# Designing a nanobody against a DUF1934 protein

Target, a DUF1934 domain-containing protein from Lachnospiraceae: MTKDVLVSIVGYQFDVNEEEATELITSGEYYKKKDKHYILYEEHLMEDEEVTKNIMKIGDGKIELVKRGAGNMTMLFEKDRIHTCAYQTPIGELMVGIHTNQLSIEEKEEEIKACIQYQLEVNGEHISHCEIRIKIQQRN

Starting nanobody, numbered sequentially: QVQLVESGGGLVQAGGSLRLSCAASGFSLSRVFLAWYRQAPGKEREWVAAIVPMFSFLKYADSVKGRFTISRDNAKNTVYLQMNSLKPEDTAVYYCYVDMRRSYWGQGTQVTVSA

Backbone model:
């Protein structure tokens, strides 16, 4: 895996009024330390403005997404575990619960693929069944 | 130039319905915090419905749950508030709200619900 990578993240949210998919395809930086993969990438809400900085950590049967910027959040995905995190919004703090049903990580020399299937809760209420598909790909 | 323009307010009898629209220009509504707030005469502005960008889930104030629905059309860069089973207590100026690096407000649209 090269230092420069292509980051593809597709999120699906099911059993809501309108099923939605979100997609992020962007450049990122890859590092490996102590058998863990670290992927740094940015999200831009506006072209020349504040960015959200993301760190994805993959290893030990876990995926952690750390988001810092316009909204701060740390999501931890671990099969058959419920992890909660606080999410600050203009309407107050929301307690987000993530119950990971399935987590697969497929590592190759040139790419990492992951699939996360989880249940989303907010303040103790079930919201939806979700899926995240991740592809970290070596750049030419 | 960032701009939010509300429409769809008006006078309606109790039990009736209205659909508010908020057209955005100068930026994309995708992946930003979206909400409708309202302000009744002599009261503080309060939120009523929101689309929270993380996971794109919907949140409602208890007073409007089951009656109001917030939605977004990314192709039209527009957020909506469908208001059903309206009550006189819903009478207020309704404001479109977007939060990204700072807060943006629409001009407001009046909703009046007669008994």
């Amino acid at each position: 895996m090269t230092k420069d990578v292509l980051v593809s993240i597709v999120g699906y949210q099911f059993d809501v009024n309108e099923e939605e998919a979100t997609e992020l395809i962007t450049s990122g930086e890859y590092y490996k330390k102590k058998d863990k993969h670290y992927i740094l990438y940015e999200e831009h809400l506006m072209e020349d403005e504040e960015v959200t900085k993301n760190i994805m950590k993959i290893g030990d049967g876990k995926i952690e997404l750390v988001k810092r910027g316009a909204g701060n959040m740390t999501m931890l995905f671990e099969k058959d575990r419920i992890h909660t995190c606080a999410y600050q919004t203009p309407i107050g703090e929301l307690m987000v619960g993530i119950h990971t049903n399935q987590l697969s990580i497929e590592e190759k020399e040139e790419e990492i693929k992951a699939c996360i299937q989880y249940q989303l809760e907010v303040n103790g209420e079930h919201i939806s069944h979700c899926e995240i598909r991740i592809k970290i790909q070596q750049r030419n | 130039q960032v701009q939010l323009v509300e429409s769809g307010g008006g006078l309606v009898q109790a039990g009736g319905s209205l659909r508010l629209s908020c057209a955005a220009s100068g930026f994309s509504l995708s992946r930003v915090f979206l909400a409708w707030y309202r302000q009744a005469p002599g009261k503080e502005r309060e939120w009523v419905a929101a689309i929270v960008p993380m996971f794109s889930f919907l949140k409602y104030a208890d007073s409007v749950k089951g009656r109001f629905t917030i939605s977004r059309d990314n192709a039209k860069n527009t957020v909506y508030l469908q208001m059903n089973s309206l009550k006189p207590e819903d009478t207020a100026v309704y404001y479109c709200y977007v939060d990204m690096r700072r807060s943006y407000w629409g001009q407001g649209t009046q909703v009046t619900v007669s008994a």

All structures and outcomes here are computed predictions, untested by experiment.

## Mutant 1

In the binder's CDR1, V32 grazes target L45. Does V to L at position 32 weaken or strengthen binding?

Prediction: Neither; it's steady. The longer leucine rests against L45, but the closer contact brings no clear benefit. The starting sequence remains the working design.

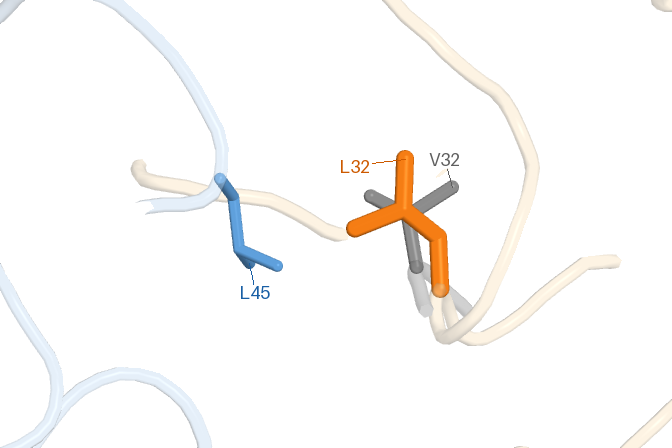
V to L at position 32 beside target L45, with the old side chain gray, the new one orange and the target blue. In every panel, a dashed line is a polar contact in that particular model; the text follows the consensus of the predictions, so the two can differ.

## Mutant 2

The binder's M54, in CDR2, lies against target K67, M73 and Y87. How does affinity change with M to L at position 54?

Prediction: Affinity holds steady. Leucine keeps M73 and Y87 but loses K67, suggesting that this contact matters little. M54 stays.

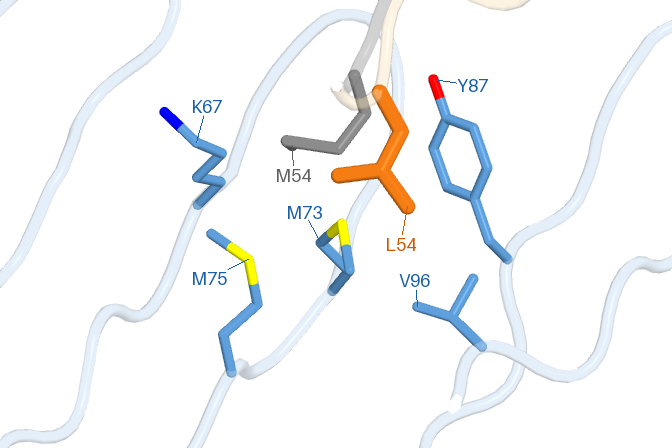
M to L at position 54, with target K67, M73 and Y87.

## Mutant 3

Binder F33 (CDR1) covers target T89, P90 and I91, and binder D99 (CDR3) also meets P90. Does a mutant with F to Y at position 33 and D to N at position 99 outperform the working design?

Prediction: No, it underperforms badly and is dropped. No reliable pose emerges. A hydroxyl may be costly to bury on this largely nonpolar loop, but either mutation could be responsible.

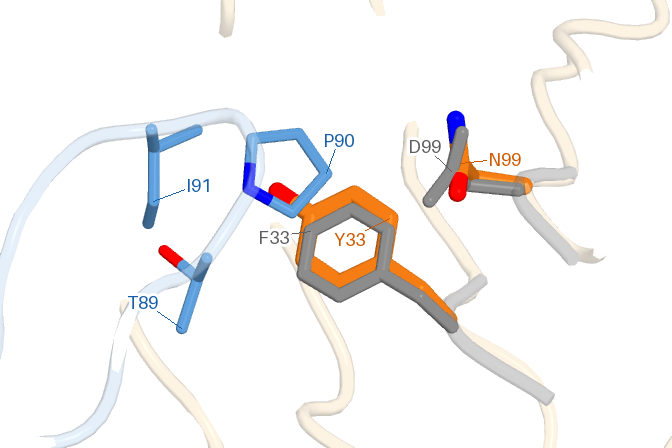
F to Y at position 33 and D to N at position 99, with target T89, P90 and I91.

## Mutant 4

CDR3 residues Y97 and D99 both touch target P90. Is binding up, down or flat after Y to F at position 97 and D to Y at position 99?

Prediction: Flat. Both new rings meet P90, which seems to tolerate varied partners here. Neither mutation is kept.

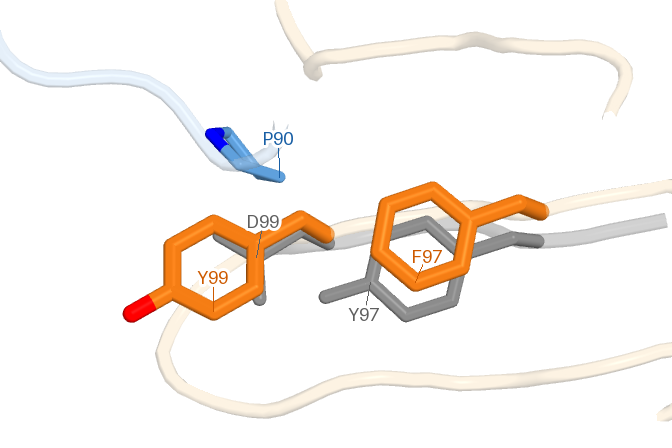
Y to F at position 97 and D to Y at position 99, with target P90.

## Mutant 5

Binder F33 sits on the target's T89–I91 loop, while R101 in CDR3 touches target E49. With F to H at position 33 and R to P at position 101, how would affinity compare?

Prediction: Far lower than the working design's, so both are discarded. The binder cannot be placed reliably. Histidine may be too polar for that loop, or proline may distort CDR3.

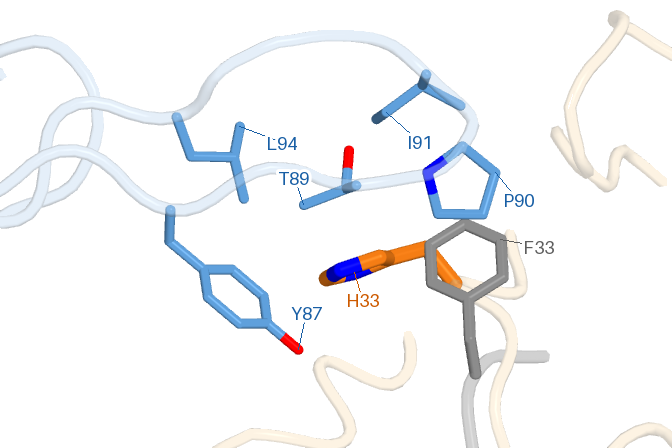
F to H at position 33, with target T89, P90 and I91.

## Mutant 6

Again, binder F33 touches target T89–I91 and binder R101 touches target E49. Do F to L at position 33 and R to V at position 101 reduce binding?

Prediction: No, binding holds. L33 retains only T89, while V101 contacts target E50 and G69 and hydrogen-bonds to E50 through its backbone. Gains may offset losses. Neither mutation carries forward.

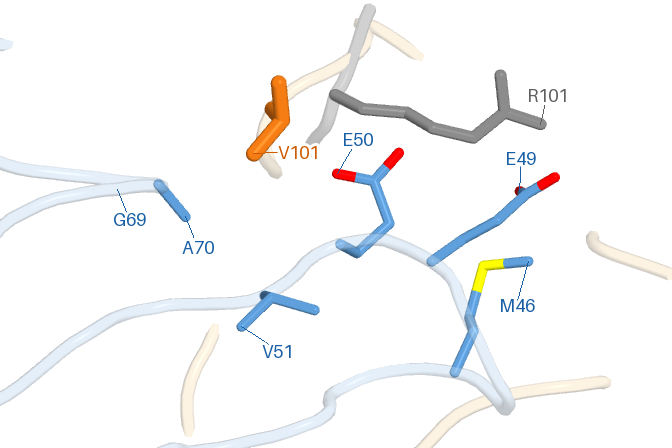
R to V at position 101, with target E49, E50 and G69.

## Mutant 7

In CDR2, V52 contacts target Y87 and L94, P53 grazes Y87, and F57 meets target L94 and V122. Binder Y97 touches target P90. Do V to W at position 52, P to F at position 53, F to H at position 57 and Y to V at position 97 weaken or strengthen binding?

Prediction: They weaken it and are dropped. W52 adds target T89 and I91, H57 trades L94 for target I127, and F53 and V97 make no lasting contact. The binder shifts, perhaps to fit the bulky tryptophan, and its K59 loses I91.

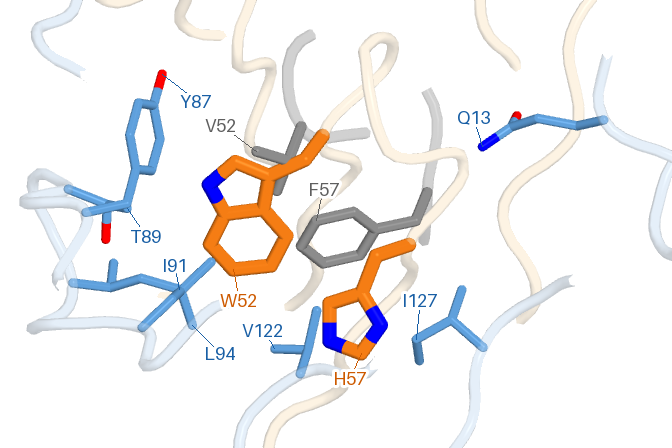
V to W at position 52 and F to H at position 57, with target Y87, L94 and V122.

## Mutant 8

In CDR2, S56 brushes target Q13 and T22, and K59 leans on target I91. How does affinity change with S to L at position 56 and K to F at position 59?

Prediction: Affinity falls, and the working design stands. With no dependable pose, contacts cannot explain the loss, though leucine might crowd a site that suits a small polar residue.

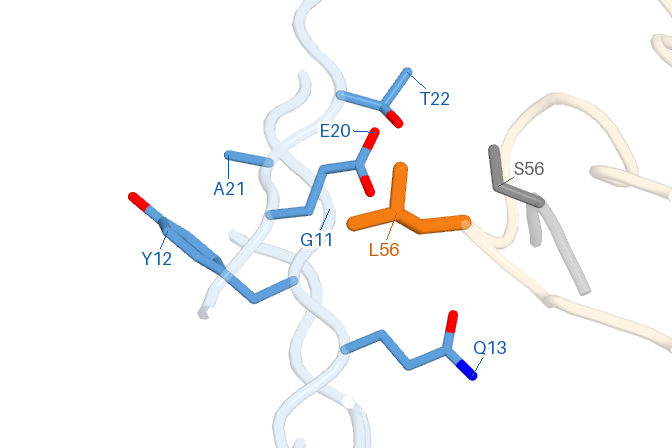
S to L at position 56, with target Q13 and T22.

## Mutant 9

Binder F57 rests on target L94 and V122. Does the mutant with F to Y at position 57 outperform the working design?

Prediction: Yes, it outperforms and becomes the working design. Y57 keeps both contacts and adds target I127. Nearby, binder S56 gains a hydrogen bond to target Q13, and binder F55 trades target M75 for Y87. Tyrosine probably covers this hydrophobic strand surface more fully and helps seat CDR2.

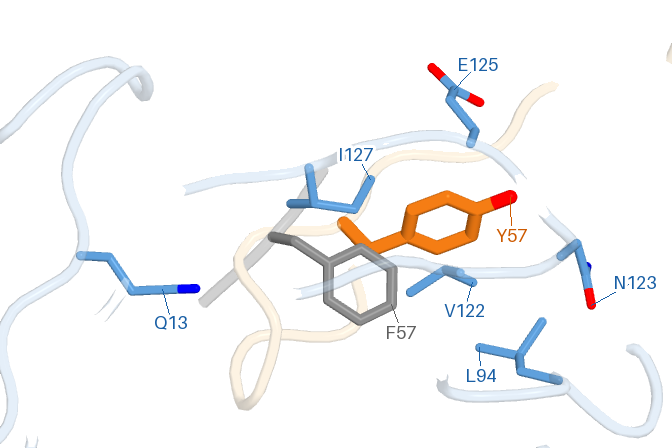
F to Y at position 57, with target L94, V122 and I127.

## Mutant 10

Binder R31 forms a salt bridge with target E43. The binder's S56 hydrogen-bonds to target Q13, its Y57 covers target L94, V122 and I127, and its D99 touches target P90. Is binding up, down or flat after R to S at position 31, S to P at position 56, Y to W at position 57 and D to S at position 99?

Prediction: Sharply down, so none is kept. No credible pose results. Removing the charge and hydroxyl behind those polar bonds is a plausible cause, but the four effects cannot be separated.

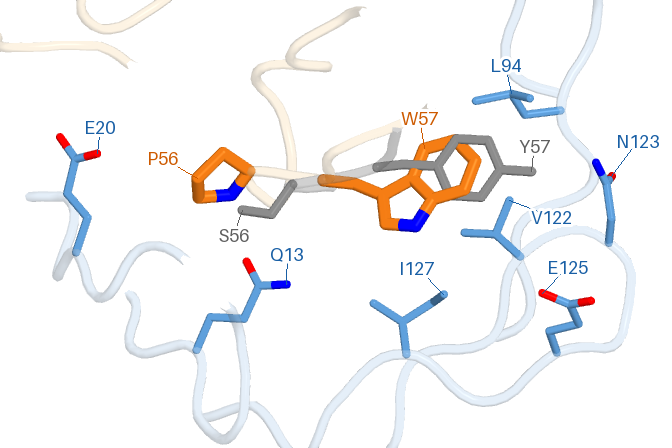
Y to W at position 57 and S to P at position 56, with target Q13, L94 and V122.

## Mutant 11

In CDR1, S28 skims target M46 and S30 has no stable partner. In CDR3, D99 touches target P90 and M100 now meets target E50. With S to T at position 28, S to R at position 30, D to L at position 99 and M to L at position 100, how would affinity compare?

Prediction: Higher than the working design's, and all four carry forward. R30 forms a salt bridge with target E20, and L99 lies against P90. T28 only brushes target M46 and E47, as L100 does target D48. The charge pairing and a nonpolar partner for proline may both help.

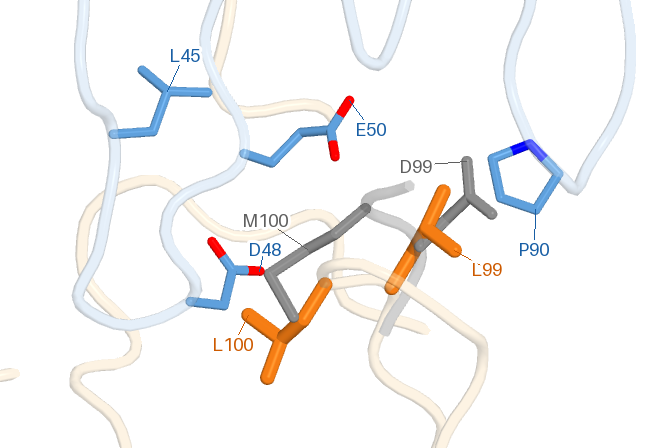
M to L at position 100 and D to L at position 99, with target D48, E50 and P90.

## Mutant 12

Binder P53 now lacks a consistent contact, and binder L100 grazes target D48. Do P to G at position 53 and L to N at position 100 reduce binding?

Prediction: No, they increase it, and both join the working design. N100 touches target M46 and hydrogen-bonds to target E49, while the backbones of binder Q1 and V2 bond to target E47 and D48. Asparagine plausibly suits this acidic loop better than leucine. G53 has no regular contact, but could help by relaxing CDR2.

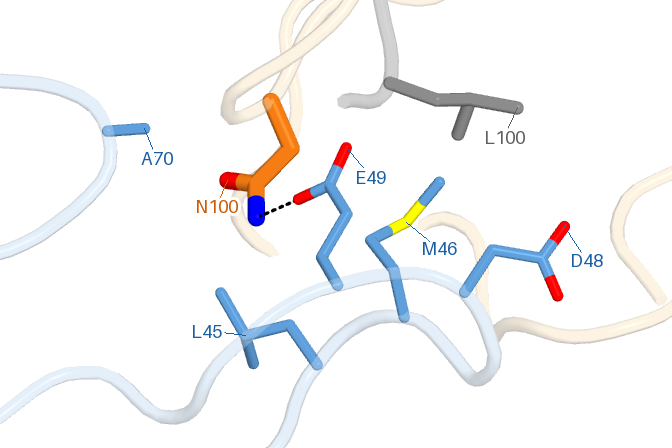
L to N at position 100, with target M46, D48 and E49.

## Mutant 13

In CDR1, G26 shares a backbone hydrogen bond with target E47, and T28 now skims target L45. Binder S56 bonds to target Q13, while Y104 in CDR3 touches target M46 and hydrogen-bonds to E49. Do G to N at position 26, T to V at position 28, S to H at position 56 and Y to K at position 104 weaken or strengthen binding?

Prediction: They weaken it and are rejected. N26 and K104 lose their hold, V28 only grazes L45 and M46, and H56 exchanges the Q13 bond for contact with target V16. Binder Q1 and V2 also lose their bonds. A looser grip on the acidic loop probably contributes, despite lysine's complementary charge.

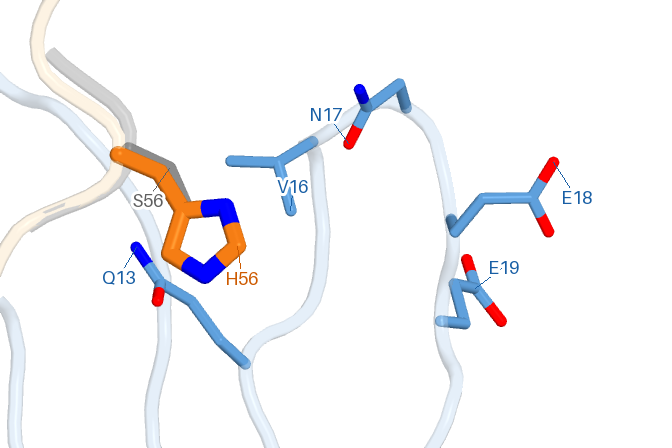
S to H at position 56, with target Q13 and V16.

## Mutant 14

In CDR1, F27 presses on target M46 and T28 brushes target L45. How does affinity change with F to L at position 27 and T to E at position 28?

Prediction: Affinity falls, so neither is kept. E28 takes up contact with M46 as L27 loses it, and the backbone bonds from binder V2 and G26 to target D48 and E47 disappear. The ring may have braced this loop, whose acidic residues may also repel glutamate.

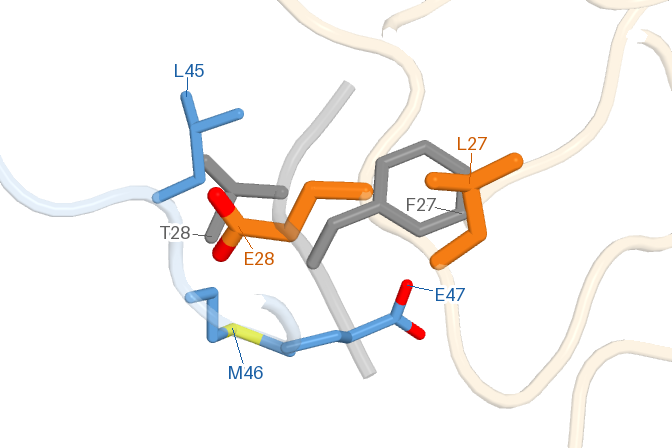
F to L at position 27 and T to E at position 28, with target L45, M46 and E47.

## Mutant 15

Binder G26 bonds to the backbone of target E47. In CDR2, Y57 covers target L94, V122 and I127, while binder I51 and L58 have no persistent target contact. Does a mutant with G to A at position 26, I to P at position 51, Y to H at position 57 and L to I at position 58 outperform the working design?

Prediction: No, it underperforms by a wide margin and is dropped. There is no trustworthy pose to explain why. Proline might disrupt the strand entering CDR2, and histidine offers less hydrophobic surface than tyrosine.

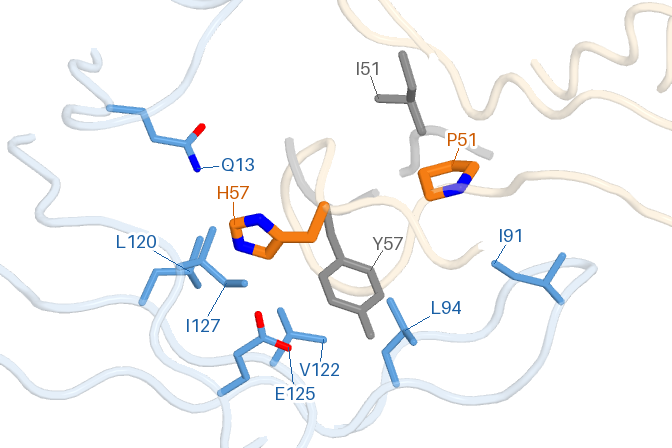
Y to H at position 57 and I to P at position 51, laid onto the earlier design's pose, with target I91, L94 and V122.

## What does this target want from a binder?

The best design is mutant 12, predicted to bind far better than the start: QVQLVESGGGLVQAGGSLRLSCAASGFTLRRVFLAWYRQAPGKEREWVAAIVGMFSYLKYADSVKGRFTISRDNAKNTVYLQMNSLKPEDTAVYYCYVLNRRSYWGQGTQVTVSA

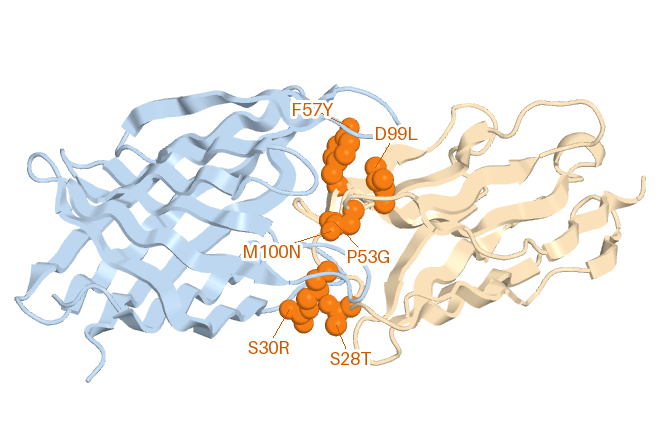
The whole final complex, with the target pale blue, the binder pale orange and side chains that differ from the start as orange spheres.

Its new residues are T28, R30, G53, Y57, L99 and N100. Only Y57 shows its benefit in isolation.

On the target's hydrophobic surface, the predictions favor aromatic and nonpolar side chains. Binder F33, W47 and L99 cover the target's T89–I91 loop. Binder V52, M54 and F55 gather around target Y87, with F55 also reaching target M73, V96 and L120; leucine serves about as well at position 54. Tyrosine at position 57 spans target L94, V122 and I127.

Elsewhere they favor polar partners: binder R31 for target E43, a small hydrogen-bonding S56 for target Q13, and binder N100, R101, R102 and Y104 for the acidic M46–E50 loop, which the binder's Q1, V2, G26 and F27 also hold. Binder R30 ends up against target T22, so its earlier salt bridge may be dispensable.

The predictions argue against polar rings at position 33, bulk at positions 52 and 56, an acidic residue at position 28, new prolines in the CDRs, and replacing G26, F27 or Y104. Each warning is tentative, because it comes from mutants carrying several mutations.